Interviewer: The target is a type II toxin-antitoxin system RelE/ParE family toxin from Pseudomonadota.

Target sequence: MKVVVHPAAADDLNNAADFYTSQASKQLGLALITEFENAALLLAENPELSTLWRAGTRRFILRRFPFNIVYCLFPDHIFVIAVAHQRRRPGYWRRRQ

Starting nanobody, numbered sequentially along the chain: QVQLVESGGGLVQAGGSLRLACIASGREFSKLNMAWFRQAPGKEREFVAAILKNKGLFYYGESVKGRFTISRDNAKNTVYLQMNRLKPEDTAVYFCAANEKGGFMLPRVKSVPFWGQGTQVTVSS

Predicted complex (target, then binder):
């Protein structure tokens, strides 16, 4: 199954990686991106791995970082709409659906 | 090093289609994340689309979503950009891009280690 990343979700990811790069190291920023990519592939193989969350979305919690992958499930692909910090208010991605 | 050679650019009328190709050499293609960027006259180079090394993860710029499709053929070391319903604002030099690590394709021009020379796409009204 394909995974398509919304442009704003890719921005979310890049911004989070920039934060870890500036605050800690380039290695940590790259680790976040790598964990996202691995999680996206896992979801492609197991699309219903996470339960429904909000407004027809699902979430997958990253193990090593305080971020959720927020996605919609379609018959032929997964649409990632946000990479959301766990402390940020949910639902700001409603217009990305 | 990675060498990237684009082809398939040209002049097309608005509403038309073009298919760009980029052949990569110098490293194992299956390990490369591949992307297309474009640069219109007087503007900064901007992200168009990316496909990660596993073929399963796709990124599209907002202005091209639904009209452009990126694909790859690992047997031919080639990435493609199918451009449909072309508009005059799609006029730009299109660049093939590659990296081996991370999905830093969206608006991260300075983090891209490998670029092609570009191919001109011109869409007439």
């Amino acid at each position: 199954m394909k995974v398509v990343v919304h442009p704003a979700a890719a921005d979310d990811l890049n911004n989070a990686a920039d934060f870890y790069t500036s605050q800690a190291s380039k290695q940590l920023g790259l680790a976040l991106i790598t964990e996202f990519e691995n999680a996206a592939l896992l979801l492609a193989e197991n699309p219903e791995l996470s339960t429904l969350w909000r407004a027809g979305t699902r979430r997958f919690i990253l193990r090593r970082f305080p971020f959720n992958i927020v996605y919609c499930l379609f018959p032929d692909h997964i649409f990632v709409i946000a990479v959301a910090h766990q402390r940020r208010r949910p639902g700001y991605w409603r217009r990305r659906q | 090093q990675v060498q990237l050679v684009e082809s398939g650019g040209g002049l097309v009328q608005a509403g038309g289609s073009l298919r760009l190709a980029c052949i990569a050499s110098g490293r194992e293609f299956s390990k490369l994340n591949m992307a297309w960027f474009r640069q219109a006259p007087g503007k900064e180079r901007e992200f168009v689309a990316a496909i990660l090394k596993n073929k399963g993860l796709f990124y599209y710029g907002e202005s091209v979503k639904g009209r452009f499709t990126i694909s790859r053929d690992n047997a031919k070391n080639t990435v493609y950009l199918q451009m449909n319903r072309l508009k005059p604002e799609d006029t730009a030099v299109y660049f093939c891009a590659a990296n081996e690590k991370g999905g830093f394709m969206l608006p991260r021009v300075k983090s891209v280690p490998f670029w092609g020379q570009g191919t001109q796409v011109t869409v007439s009204s």

Designer: All structures and binding effects here come from calculation, not measurement.

Interviewer: What happens with the binder mutations L52E, L57E and R108Y?

Designer: A large predicted loss, with no reliable pose. In CDR2, L52 and L57 both lie against target E37, so glutamates there could repel it. In CDR3, tyrosine cannot keep R108's salt bridge to target D18. Any of these could be responsible.

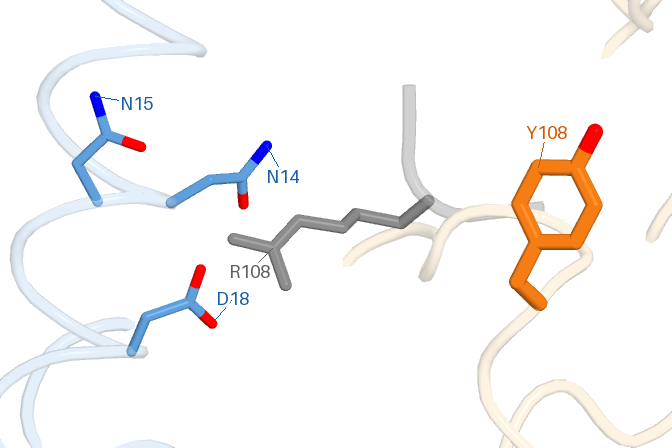
R108Y, laid onto the earlier pose, near target N14, N15 and D18, with old side chains gray, new ones orange and target residues blue. Each close-up shows one of several predicted models, with close polar atoms joined by dashes; the text counts only contacts that most of the models share.

Interviewer: And L57V alone, from the starting design?

Designer: Predicted binding is much weaker, and again the pose is uncertain. Leucine reaches target V3, V5 and E37. Valine is also hydrophobic, but shorter and branched near the backbone, so it probably cannot span that patch.

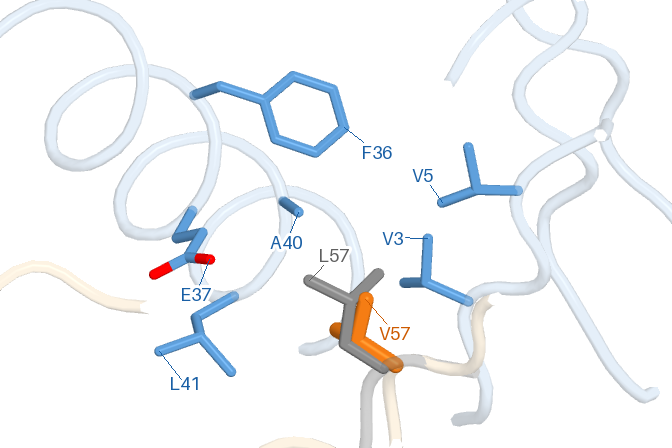
L57V with target V3, V5, F36, E37, A40 and L41.

Interviewer: How about N54S, G102R and G103L?

Designer: Computed binding goes down. S54 only grazes target L41, where asparagine rested, and R102 just brushes the target helix around T34. L103 meets target L30 and I33, but glycine's backbone hydrogen bond to target E37 disappears, perhaps outweighing the new hydrophobic contact.

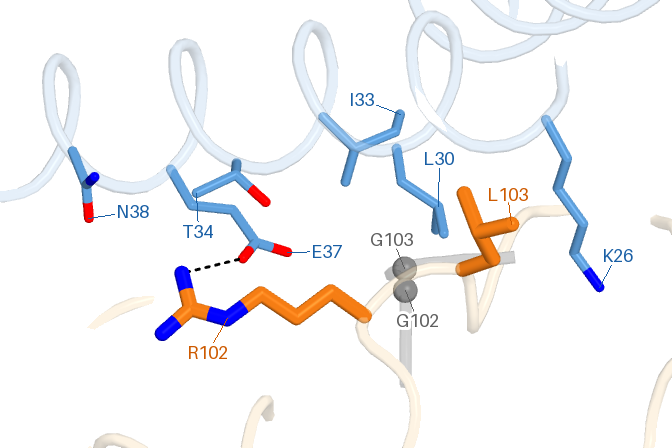
G103L and G102R near target L30, I33, T34 and E37, with the old binder laid onto the new pose.

Interviewer: What do G56S, F104K and L106I do?

Designer: They bring a predicted gain, making this the best design so far. S56 keeps the backbone hydrogen bond to target V3. K104 gives up phenylalanine's packing against target A17 and I33, but binder M105 now settles against I33. Position 106 trades a backbone hydrogen bond to target N14 for contact with target A10. CDR3 may fit better overall, though no single mutation can take the credit.

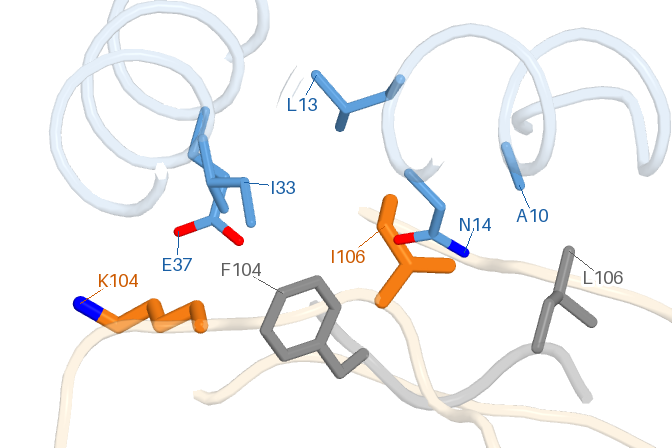
F104K and L106I near target A10, N14, I33 and E37, with the old binder laid onto the new pose.

Interviewer: Building on that, what about N54I?

Designer: It is strongly disfavored by the calculation. Isoleucine touches target L41 just as asparagine does, and binder E62 even gains a hydrogen bond to target H6. The contacts don't explain the loss.

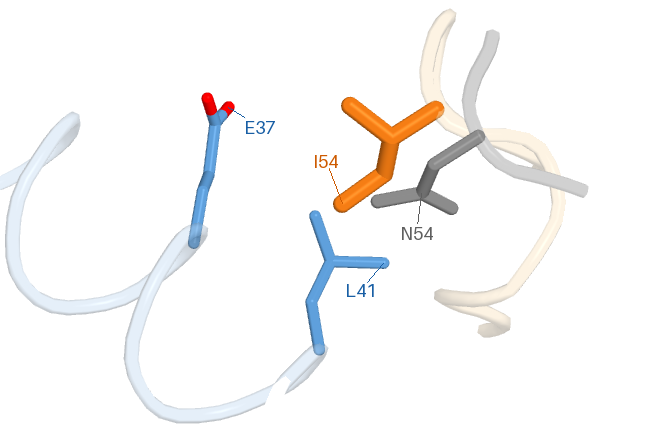
N54I beside target E37 and L41.

Interviewer: And N54A with S56G and L57V?

Designer: Predicted affinity is much lower. A54 lets go of target L41, and V57 keeps target V3 but loses E37 and A40. G56 retains its backbone bond. Other contacts reshuffle, including a new salt bridge from binder R108 to target D11. Valine's short reach is again a plausible cause.

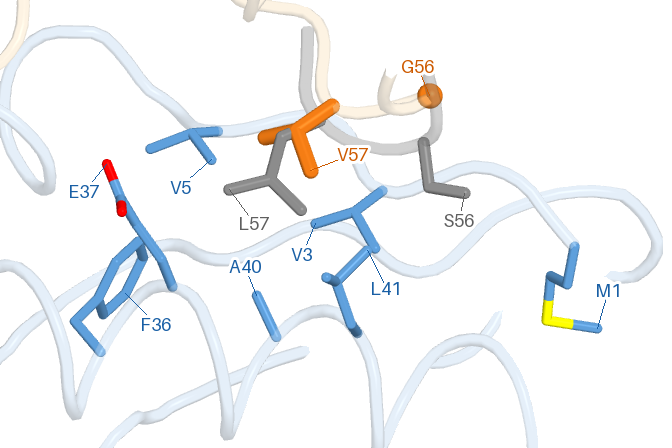
L57V and S56G near target V3, E37, A40 and L41.

Interviewer: What follows from N54T, S56N and F58T?

Designer: A large predicted loss, and the pose shifts. Binder positions 56 and 58 normally pair with the target's first strand through backbone hydrogen bonds to V3 and V5. Those vanish, along with F58's packing against target K2 and V4, and T54 leaves target L41. The strand pairing probably anchors the binder.

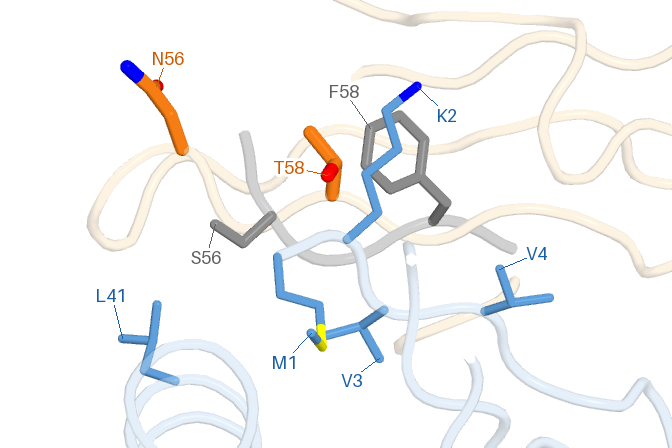
F58T and S56N along target K2, V3 and V4.

Interviewer: How does Y59H fare?

Designer: Computed binding drops sharply, and no dependable pose emerges. This CDR2 tyrosine covers target V5 and A10. Histidine's smaller, more polar ring probably suits that hydrophobic surface poorly.

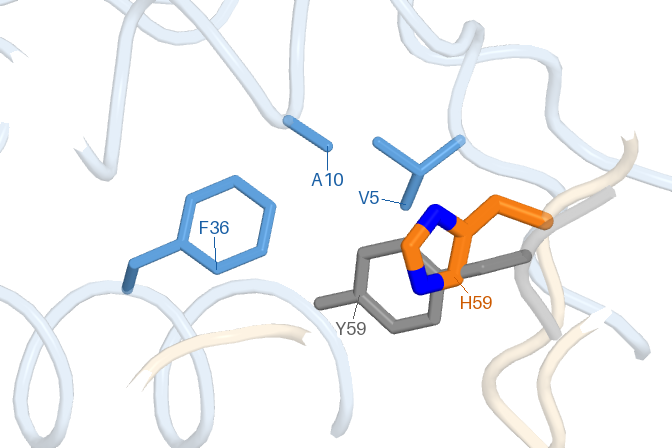
Y59H near target V5, A10 and F36.

Interviewer: And the mutant with F58L, Y59G and K104S?

Designer: Predicted binding is weaker. L58 keeps the strand pairing but loses target V4, while G59 hardly reaches target V5. S104 adds a hydrogen bond to target N14, and binder M105 moves from target I33 to V5. That move may partly replace the tyrosine, which could explain a milder loss than with histidine.

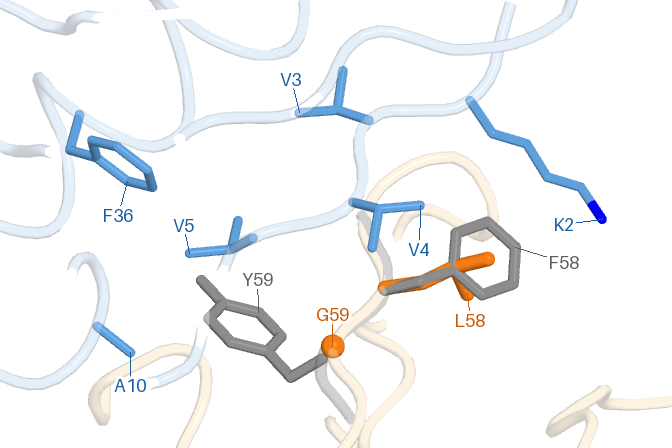
F58L and Y59G near target K2, V4, V5 and A10.

Interviewer: What about G102P in CDR3?

Designer: The calculation favors it, and it becomes the best design so far. Glycine only grazes target L30, and proline adds just faint contact with target T34 and E37. Because proline restricts the backbone, the benefit may come from steadying the loop.

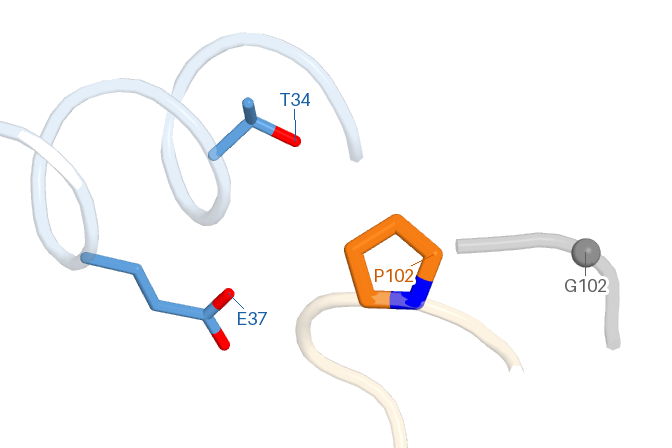
G102P near target T34 and E37, with the old binder laid onto the new pose.

Interviewer: With that proline in place, what does L52I do?

Designer: Predicted affinity is higher, so it is carried forward too. Isoleucine touches target E37 less than leucine does, but neighboring binder K53 now lies against target L41. The different branching may reposition CDR2.

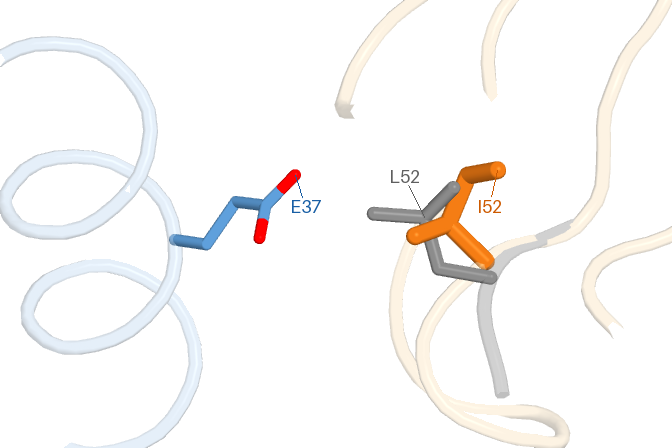
L52I beside target E37.

Interviewer: Then I52L, M105Y and K110E together?

Designer: Computed binding goes far down. L52 returns to target E37, and binder N54 replaces K53 against target L41. M105, by now nestled against target L13 and F36, becomes a tyrosine that only skims target I33. Position 110 has no lasting contact either way. Losing methionine's hydrophobic packing may contribute.

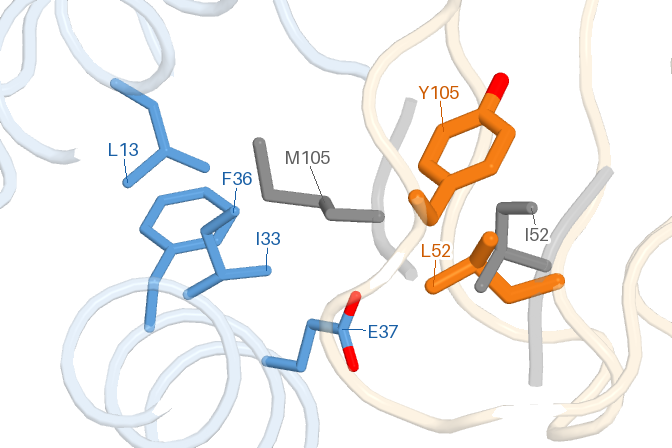
M105Y and I52L near target L13, I33, F36 and E37.

Interviewer: And I52L with S56I and L57M?

Designer: Predicted binding is about the same, so the best design so far stays. L52 again rests on target E37. I56 keeps its backbone bond and adds contact with target K2 and L41. M57 leaves target V3 but reaches F36 and A40. A long, flexible side chain seems tolerable at 57, though gains and losses could be cancelling.

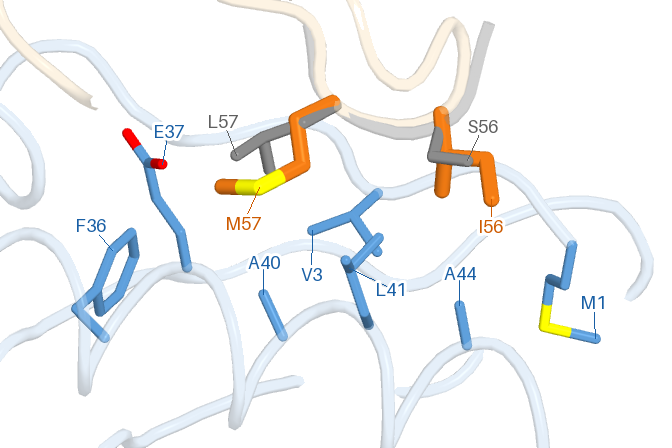
L57M and S56I near target V3, F36, E37, A40 and L41.

Interviewer: What does I106V change?

Designer: Computed binding is essentially unchanged, and isoleucine stays. The shorter valine loses touch with target A10, suggesting that this contact contributes little.

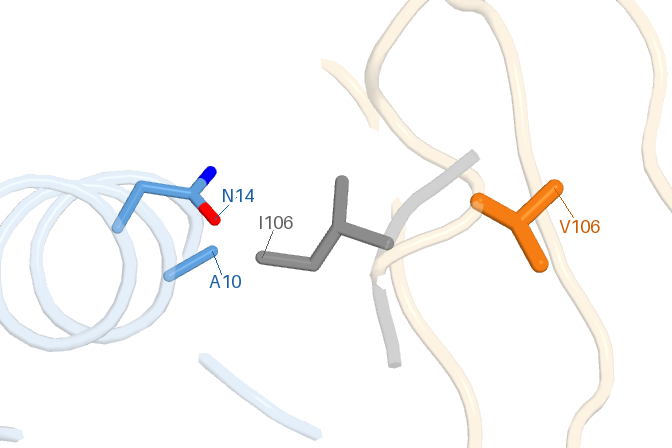
I106V near target A10 and N14.

Interviewer: How about Y59R?

Designer: It gives a large predicted loss. Arginine still reaches target A10 but loses V5, and the binder's framework residues E62 and K65 come away from target P7. A flexible, charged chain seems a poor substitute for a broad ring over this nonpolar patch.

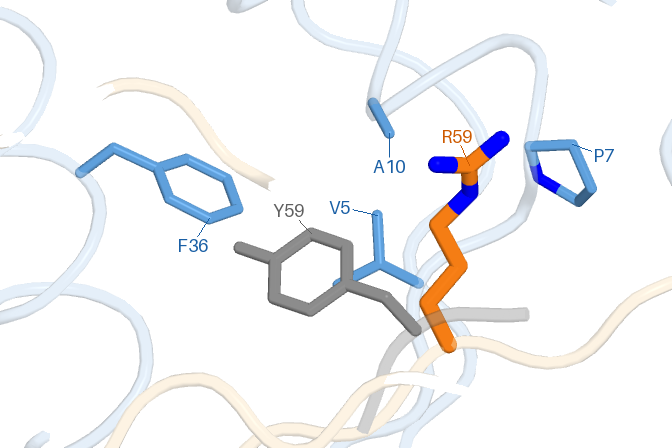
Y59R near target V5, P7, A10 and F36.

Interviewer: And next door, F58H?

Designer: Predicted affinity holds about level, and phenylalanine is kept. Histidine preserves the contacts with target K2 and V4 and the backbone bonds to V3 and V5. Apparently a polar ring can serve here while the strand pairing survives.

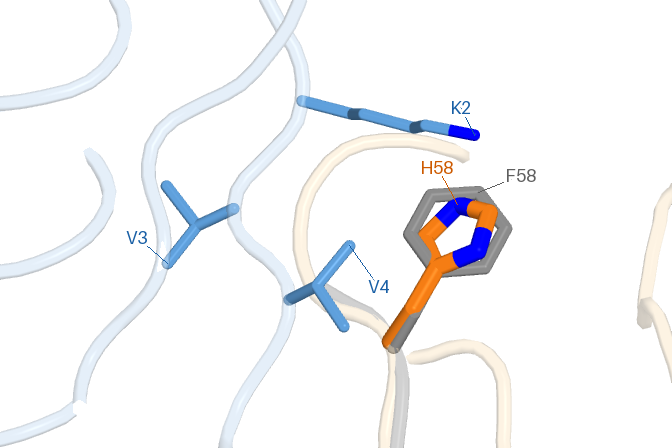
F58H along target K2, V3 and V4.

Interviewer: What happens with M105Y, P107G and K110E?

Designer: Predicted binding is stronger, giving a new best design so far. Y105 leaves methionine's site at target L13 and F36 to lie against N14, A17, D18, L30 and I33. It hydrogen-bonds to target D18 and T21 and to the backbone of A17 and D18. Neither 107 nor 110 makes lasting contact.

The earlier mutant with M105Y and K110E had L52 and P107, whereas this one has I52 and G107. Glycine may free the loop to seat the tyrosine, but that effect is not isolated.

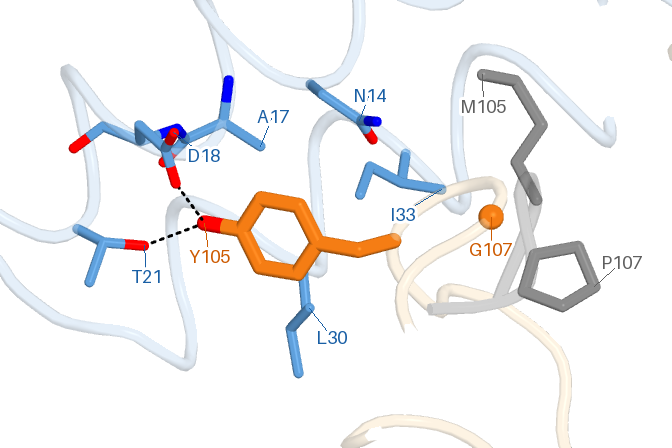
M105Y and P107G near target N14, A17, D18, T21, L30 and I33, with the old binder laid onto the new pose.

Interviewer: From there, what about K53E, S56K and Y105I?

Designer: The combination is disfavored by the calculation. I105 keeps only target N14 and loses all of tyrosine's hydrogen bonds. E53 puts a negative charge near target E37, where lysine lay before. K56 keeps its backbone bond and touches target L41. Both the missing ring and charge repulsion could contribute.

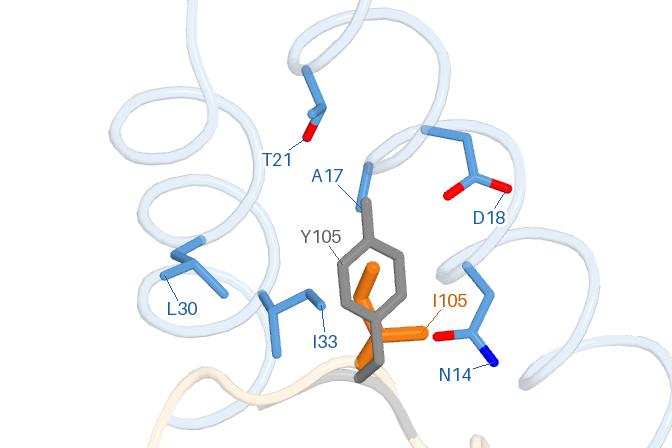
Y105I near target N14, A17, D18, T21, L30 and I33.

Interviewer: Which design comes out best overall?

Designer: The one carrying L52I, G56S, G102P, F104K, M105Y, L106I, P107G and K110E. Its predicted binding is much stronger than the starting design's, and its modelled interface is confident.

Final sequence: QVQLVESGGGLVQAGGSLRLACIASGREFSKLNMAWFRQAPGKEREFVAAIIKNKSLFYYGESVKGRFTISRDNAKNTVYLQMNRLKPEDTAVYFCAANEKPGKYIGRVESVPFWGQGTQVTVSS

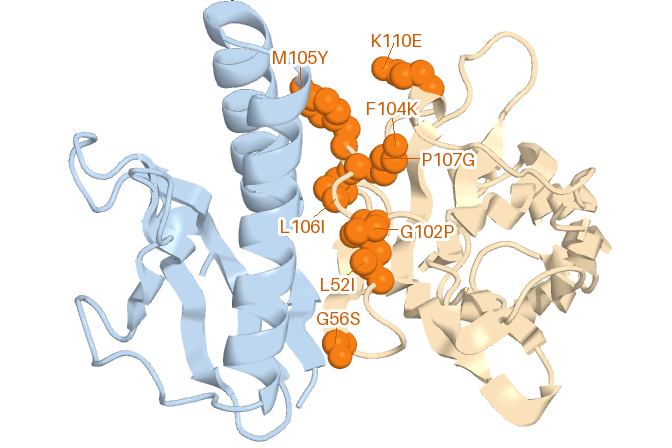
The final complex, with the target pale blue, the binder pale orange and side chains that differ from the start as orange spheres.

Interviewer: What does this target want from a binder?

Designer: The predictions favor CDR2 pairing with the target's first strand through the backbone at binder positions 56 and 58. Position 56 seems to accept varied side chains, and 58 takes phenylalanine or histidine. Beside them, 57 needs hydrophobic reach, as leucine provides, and 59 favors tyrosine over target V5 and A10. Isoleucine is preferred at 52, and asparagine is safest at 54.

In CDR3, they favor proline at 102 and, alongside G107, tyrosine at 105, packing between the target's helices and hydrogen-bonding to D18 and T21. The best design also keeps binder G103's backbone bond to target E37 and binder R108's salt bridge to target D18.

They argue against valine at 57, replacing Y59 and breaking the strand pairing. Acidic side chains near target E37 also look risky, although they appear only alongside other mutations.